Researcher: The target has a tryptophan on a loop, beside a helical face rich in charged residues. How does a binder sit against such a surface? The protein is a bacterial HTH gntR-type domain-containing protein.

Its sequence is: MHIQLDFRSGQPIYLQIVEQIRQMVVSGELRPGDQLPTIRQLATDLRVNFNTVARAYRLLDEAGLISTQHGRGTYVWEAPSTESPQQLRWQGLEGLMNYCIQEALRLGYATGEIRQAFEGQLKTTEERDYDEEERG

The starting design, a 92-residue minibinder, is: PPEGEQTEAELREDLEEARLQLEHKIRRYKRFLRNAREKVEEFREEAPGMSPEERERKRRELEEKIAAQIAVFKRIIGEAIAYIRKLERKLQ

Folding the sequences together gives this model.
Amino acid sequence: MHIQLDFRSGQPIYLQIVEQIRQMVVSGELRPGDQLPTIRQLATDLRVNFNTVARAYRLLDEAGLISTQHGRGTYVWEAPSTESPQQLRWQGLEGLMNYCIQEALRLGYATGEIRQAFEGQLKTTEERDYDEEERG
Amino acid sequence: PPEGEQTEAELREDLEEARLQLEHKIRRYKRFLRNAREKVEEFREEAPGMSPEERERKRRELEEKIAAQIAVFKRIIGEAIAYIRKLERKLQ
Repeated sequence: MHIQLDFRSGQPIYLQIVEQIRQMVVSGELRPGDQLPTIRQLATDLRVNFNTVARAYRLLDEAGLISTQHGRGTYVWEAPSTESPQQLRWQGLEGLMNYCIQEALRLGYATGEIRQAFEGQLKTTEERDYDEEERG
Repeated sequence: PPEGEQTEAELREDLEEARLQLEHKIRRYKRFLRNAREKVEEFREEAPGMSPEERERKRRELEEKIAAQIAVFKRIIGEAIAYIRKLERKLQ
């Protein structure tokens, strides 16, 4: 497994880890049952904080792509065969949203503050996409 | 450097993460069970339109897939609990 971080991209490092592991699973480079490094080993290899990798692994686990097995090992999880691609896609979004909400609550933000911030960010994103299409 | 031996700070870090992972695994298991019940109900709604042989074959396939996945979840959760207890013993 090879992960290449871009510290100049503006994307948070933990999301770069998530996206690259997700792409390896989708491409078949990582297959169900393949073992990933421990959080500490990957953090050492990438020269990032333990919590950065831990956040990435929790997000991938919430999305149903990886799972911890045999204590210290983390493995690629097989998608449930009983679920449609649309159900899996929706579950991934729910997982991402739940993770962000729980992190904000842990930091002390109220649900109303979270809602307002989320709605504001969506509006900003929609305005940016509209402007890019017109100026395109 | 003694890289094979974990410091107490590293053990506490691993234990905290393992506890979060266990909570997360349990949430995933509950979500899977909810989705499995929905799939069984969908099958029950579709079953009258099937031949008896097709209905029985699809029922068996669905139950076998659900049972296999439950076994995997239970194994993973059990191993996570055992791992947490191993770390707790190292910190005593």

Modeller: The binder presents two helices. Helix 1 runs past the target's Arg40, Phe50, Arg58, Asp61 and Glu62, and both helices touch that tryptophan, Trp77. All the structures and binding effects here come from computation, with no measurement behind them.

Researcher: The first round is R31Y, in helix 1. How does it fare?

Modeller: It is predicted to impair binding. The binder's Arg31 forms a salt bridge with the target's Glu62, which an uncharged tyrosine cannot replace. That loss is a plausible cause, but the variant has no reliable placement on the target, so its own contacts are unknown.

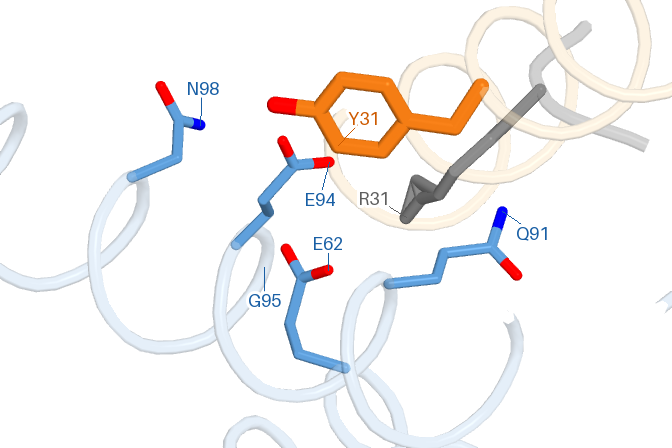
R31Y beside the target's Glu62, Gln91, Glu94 and Asn98, with the old side chain gray, the new one orange and target residues blue. Throughout, dashed lines are the polar contacts of just the one model drawn; only those that persist from model to model count as bonds in the text.

Researcher: What about E10K, near the start of that helix?

Modeller: This variant is expected to be a weaker binder. The binder's Glu10 rests against the target's Arg40 and hydrogen bonds to it through its own backbone. Lysine has the same backbone but brings a positive charge toward the arginine. Repulsion is my inference, since the new pose is uncertain.

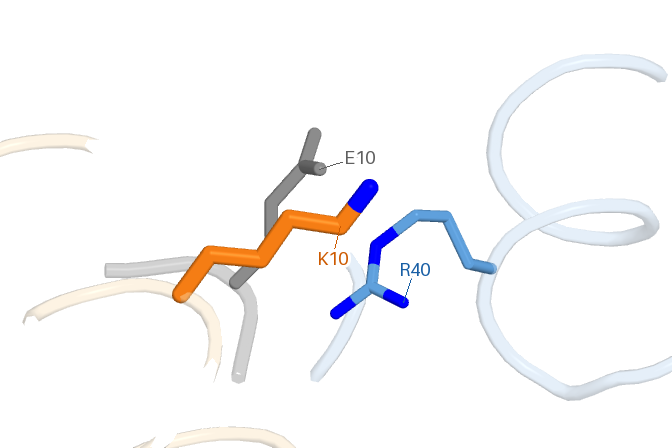
E10K overlaid on the parent's pose, with the target's Arg40.

Researcher: And E79R, in helix 2?

Modeller: The swap is predicted to be neutral. The binder's Glu79 only grazes the target's Gln69 and His70. Arginine hydrogen bonds to that Gln69 and lies against the target's Arg72, while the binder's own Gln69 settles on the target's Pro80. The like charges of the neighbouring arginines may cancel those gains. The starting design remains the parent sequence.

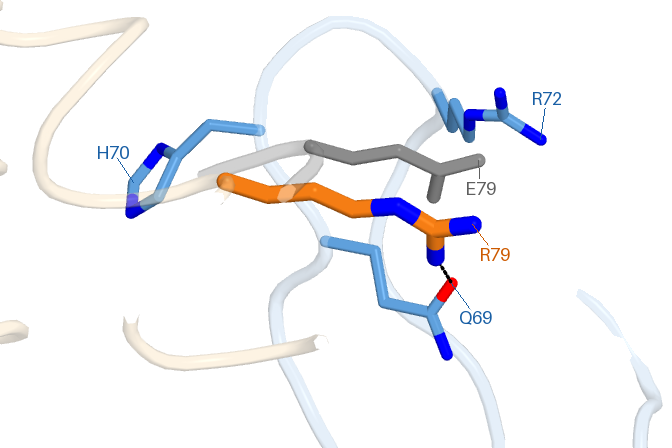
E79R with the target's Gln69, His70 and Arg72.

Researcher: What does D14N do?

Modeller: It is predicted to be deleterious. The binder's Asp14, in helix 1, makes a salt bridge with the target's Arg40. Asparagine is nearly the same shape but uncharged, which suggests that the charge itself matters here. The variant cannot be positioned with confidence.

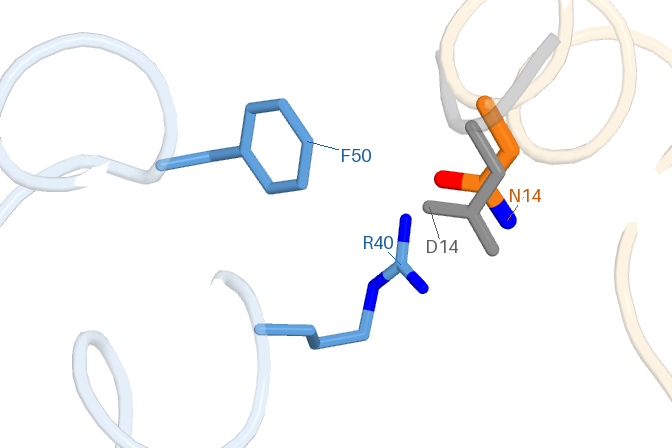
D14N overlaid on the parent's pose, with the target's Arg40 and Phe50.

Researcher: How about N35A, farther along helix 1?

Modeller: Predicted binding is essentially unchanged. Neither asparagine nor alanine holds a consistent contact with the target in this comparison, so trimming the side chain probably costs little. A salt bridge appears between the binder's Arg27 and the target's Glu62, without a clear benefit. Asn35 stays.

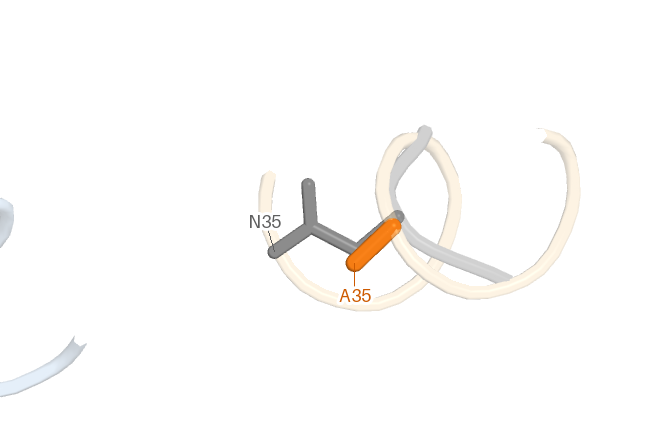
N35A with the parent overlaid on the new pose and no target residue near enough to draw.

Researcher: What happens with K39R?

Modeller: It is predicted to improve binding, and it enters the parent sequence. Position 39, late in helix 1, is peripheral: lysine brushes the target's Glu83 and Gln87, and arginine brushes Thr82 and Gln87. Elsewhere, the binder's Arg27 pairs with the target's Glu62 and leans on Asn98, and the binder's Phe32 meets the target's Pro80.

The helix may be better seated overall, but the arginine's own contacts don't explain the gain. Nor is the Arg27 salt bridge likely to be enough, since it also appears with N35A.

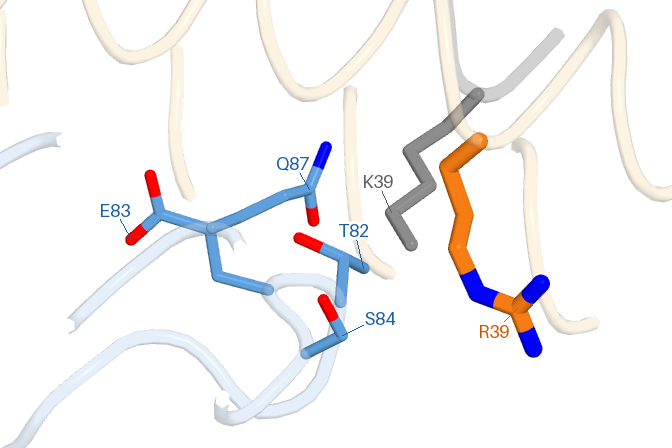
K39R with the target's Thr82, Glu83, Ser84 and Gln87.

Researcher: With Arg39 in place, what is the effect of Q21R?

Modeller: The variant is expected to be a much weaker binder, and it finds no dependable pose. The binder's Gln21, midway along helix 1, sits against Thr68 on a target strand. Arginine is longer and positively charged, so it may crowd this spot or clash electrostatically with the target's nearby Arg58. Gln21 is retained.

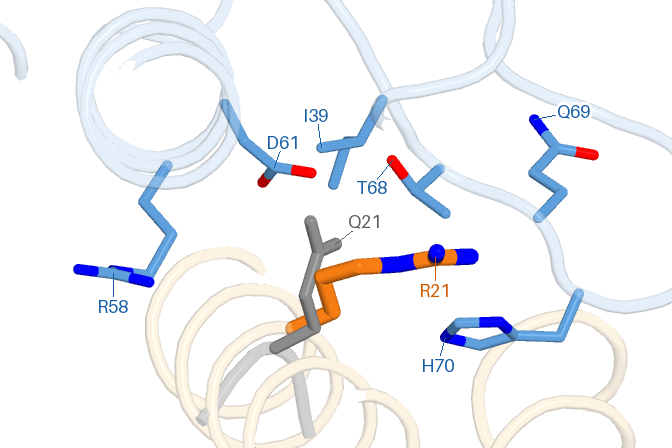
Q21R overlaid on the parent's pose, with the target's Ile39, Arg58, Asp61, Thr68 and His70.

Researcher: And Q69I, in the binder's helix 2?

Modeller: That swap is predicted to be deleterious. Both side chains lie against the target's Pro80, so the local contact survives. In helix 1, the binder's Gln21 gains contact with the target's His70, but the binder's Glu17, Arg27 and Arg31 lose their packing against the target's Arg58, Asn98 and Gln91, respectively. The branched isoleucine may subtly alter how the helices sit, though nothing at the swap itself accounts for the result.

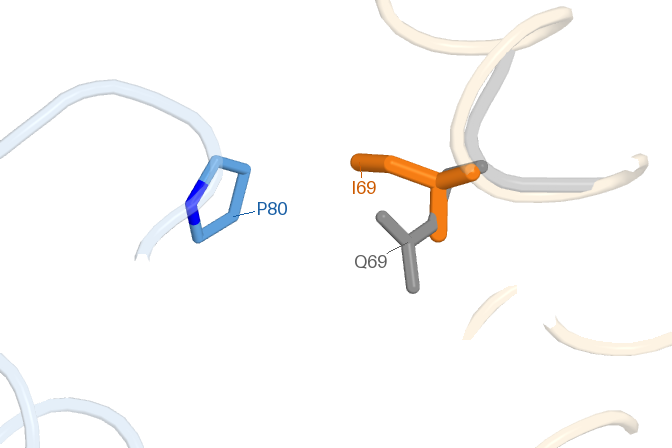
Q69I with the parent overlaid on the new pose, beside the target's Pro80.

Researcher: What does R28W bring?

Modeller: It is predicted to impair binding severely. The binder's Arg28, in helix 1, lies against the target's Asp61, forms a salt bridge with it, and hydrogen bonds to the backbone of the target's Asp61 and Ile66. Arginine suits this arrangement because its charged tip donates hydrogen bonds in several directions. A bulky, neutral tryptophan presumably cannot reproduce that, and no trustworthy pose emerges.

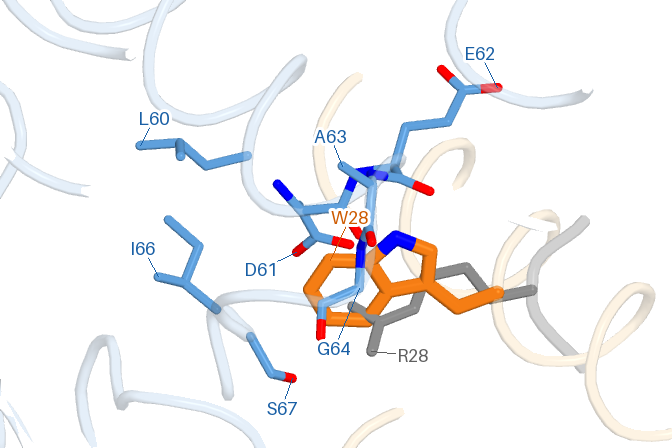
R28W overlaid on the parent's pose, with the target's Asp61, Glu62, Gly64, Ile66 and Ser67.

Researcher: How does E38Q compare with the parent sequence?

Modeller: It is predicted to be neutral, and it is not carried forward. The binder's Glu38, late in helix 1, hydrogen bonds to the target's Gln87, whereas glutamine has no lasting partner. The binder also loses Arg31's salt bridge to the target's Glu94, Phe32's contact with Glu83 and Asn35's hydrogen bond to Gln91. These outlying contacts apparently contribute little.

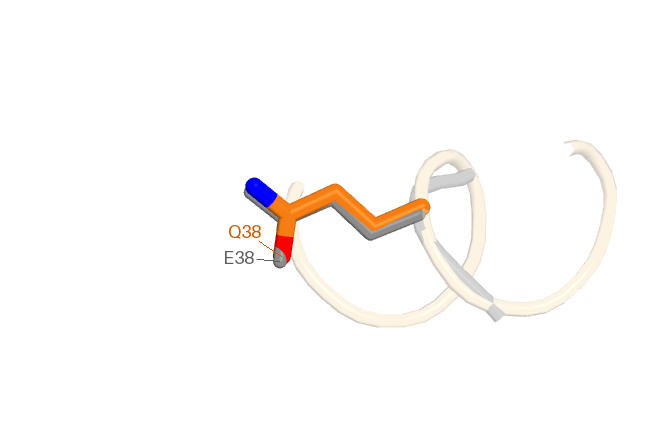
E38Q with the parent overlaid on the new pose and no target residue within drawing range.

Researcher: Back at position 28, what about R28D?

Modeller: A far weaker binder is expected, again without a credible pose. Aspartate is short, cannot donate hydrogen bonds to backbone carbonyls, and would face the target's Asp61 with a like charge. Since a large neutral residue and a small acidic one both fare badly, the likely common cause is losing arginine's combination of reach, positive charge and hydrogen bonding.

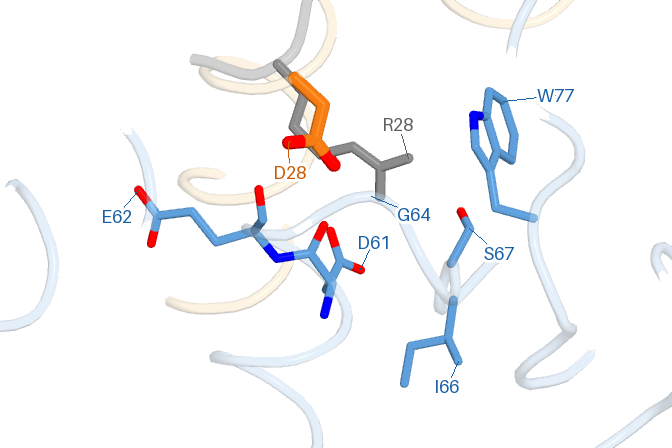
R28D overlaid on the parent's pose, with the target's Asp61, Glu62, Ile66 and Trp77.

Researcher: What is the outcome for A18L?

Modeller: Leucine there is predicted to impair binding. The binder's Ala18, in helix 1, only just reaches the target's His70. That light contact need not mean there is a cavity to fill, and leucine may simply be too large. With the variant's placement in doubt, crowding remains a guess.

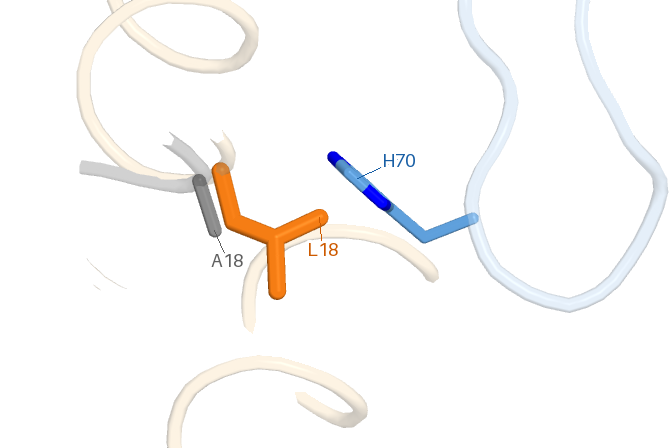
A18L overlaid on the parent's pose, with the target's His70.

Researcher: And Y83N, toward the end of helix 2?

Modeller: It is expected to give a weaker binder. In the parent sequence, the Tyr83 ring rests on the target's His70, which the smaller asparagine hardly reaches. The pose shifts, and the binder's Glu17 and Arg27 lose their salt bridges to the target's Arg58 and Glu62.

In exchange, the binder's Arg31 and Arg39 hydrogen bond to the target's backbone at Glu62 and Thr82, and Arg39 lies against the target's Gln87, but this seems not to compensate. The ring probably helps hold the whole binder in position.

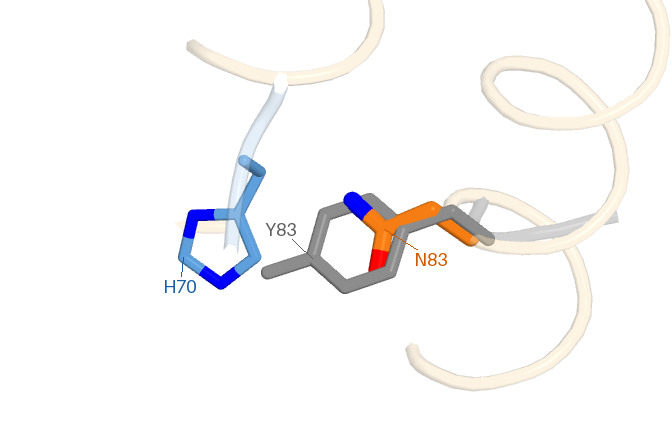
Y83N with the parent overlaid on the new pose, beside the target's His70.

Researcher: What follows from R75Y?

Modeller: The swap is predicted to be strongly deleterious. The binder's Arg75, in helix 2, hydrogen bonds to the target's Gln69 and lies along Arg72 despite their like charges. Tyrosine removes that repulsion, yet the variant has no convincing pose. The flexible reach and hydrogen bonding of arginine may matter more, although these contacts hardly explain so large a loss.

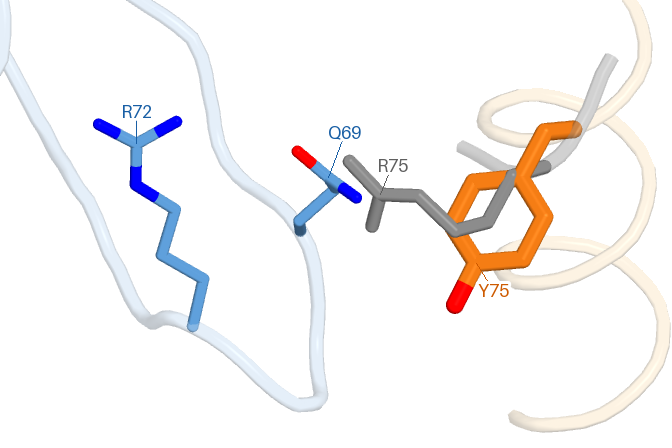
R75Y with the target's Gln69 and Arg72.

Researcher: What about A80Y, in the same helix?

Modeller: This one is predicted to be beneficial, so it joins Arg39 in the parent sequence. The binder's Ala80 scarcely touches the target's His70. Tyrosine lies across the target's Gln69 and His70 and hydrogen bonds to the backbone of Thr68 and His70. It appears to fill available space with its ring while giving its hydroxyl polar partners.

Helix 1 rearranges too. The binder's Lys25 gains a hydrogen bond to the target's Ser67, and its Arg28 trades its bonds to the target's Asp61 and Ile66 for a salt bridge to Glu83 and a hydrogen bond to Gln91.

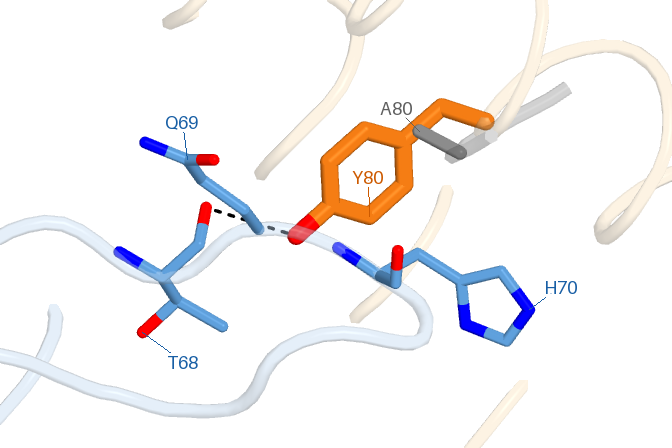
A80Y with the target's Thr68, Gln69 and His70.

Researcher: And H24I, in the middle of helix 1?

Modeller: It is predicted to improve binding greatly, and it is kept. The binder's His24 touches and hydrogen bonds to the target's Asp61 and Glu62. Isoleucine gives up those bonds but fits against both residues and Arg58 as well. Charged side chains have nonpolar stems, and isoleucine probably covers them more snugly.

The binder's Arg28 also returns to the target's Asp61, regaining its salt bridge and backbone hydrogen bond and leaving Glu83 and Gln91. That may be part of the gain, even as the binder's Lys25 loses the target's Ser67.

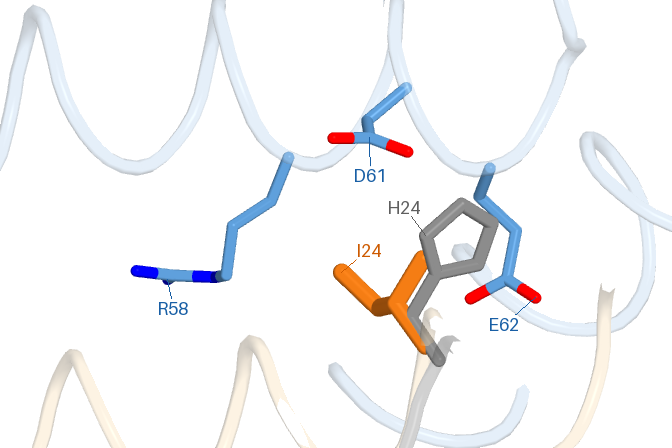
H24I with the target's Arg58, Asp61 and Glu62.

Researcher: Which design comes out best overall?

Modeller: The one carrying H24I+K39R+A80Y. It is expected to be a much stronger binder than the starting design, and its interface is predicted with confidence.

Its sequence is: PPEGEQTEAELREDLEEARLQLEIKIRRYKRFLRNARERVEEFREEAPGMSPEERERKRRELEEKIAAQIAVFKRIIGEYIAYIRKLERKLQ

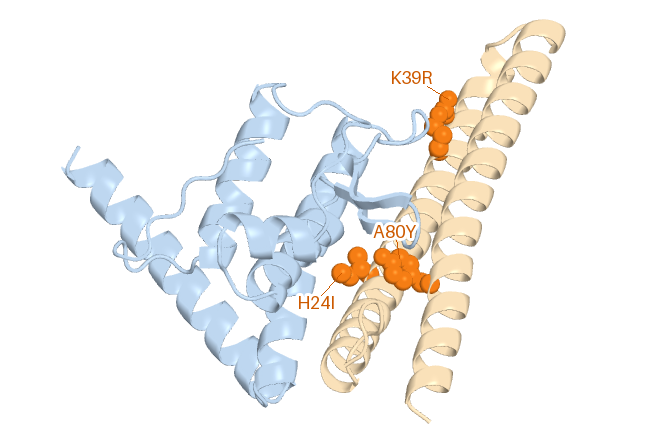
The final complex, with the target pale blue, the binder pale orange and side chains that differ from the start as orange spheres.

Researcher: So what does this target want from a binder?

Modeller: Along the binder's helix 1, the predictions favor acidic residues near the target's Arg40, at positions 10 and 14, and arginines at 28 and 31 facing the target's Asp61 and Glu62. Between them, they favor a branched hydrophobic residue at 24, against the target's Arg58, Asp61 and Glu62. Arginine is preferred to lysine at the binder's position 39, for unclear reasons.

On helix 2, they favor tyrosines at 80 and 83 against the target's stretch from Thr68 to His70, with Arg75 and Gln69 retained on the binder. Binder positions 35, 38 and 79 tolerate the swaps tried. The predictions argue against removing or reversing the key charges, adding bulk at binder positions 18 or 21, or shrinking the ring at 83.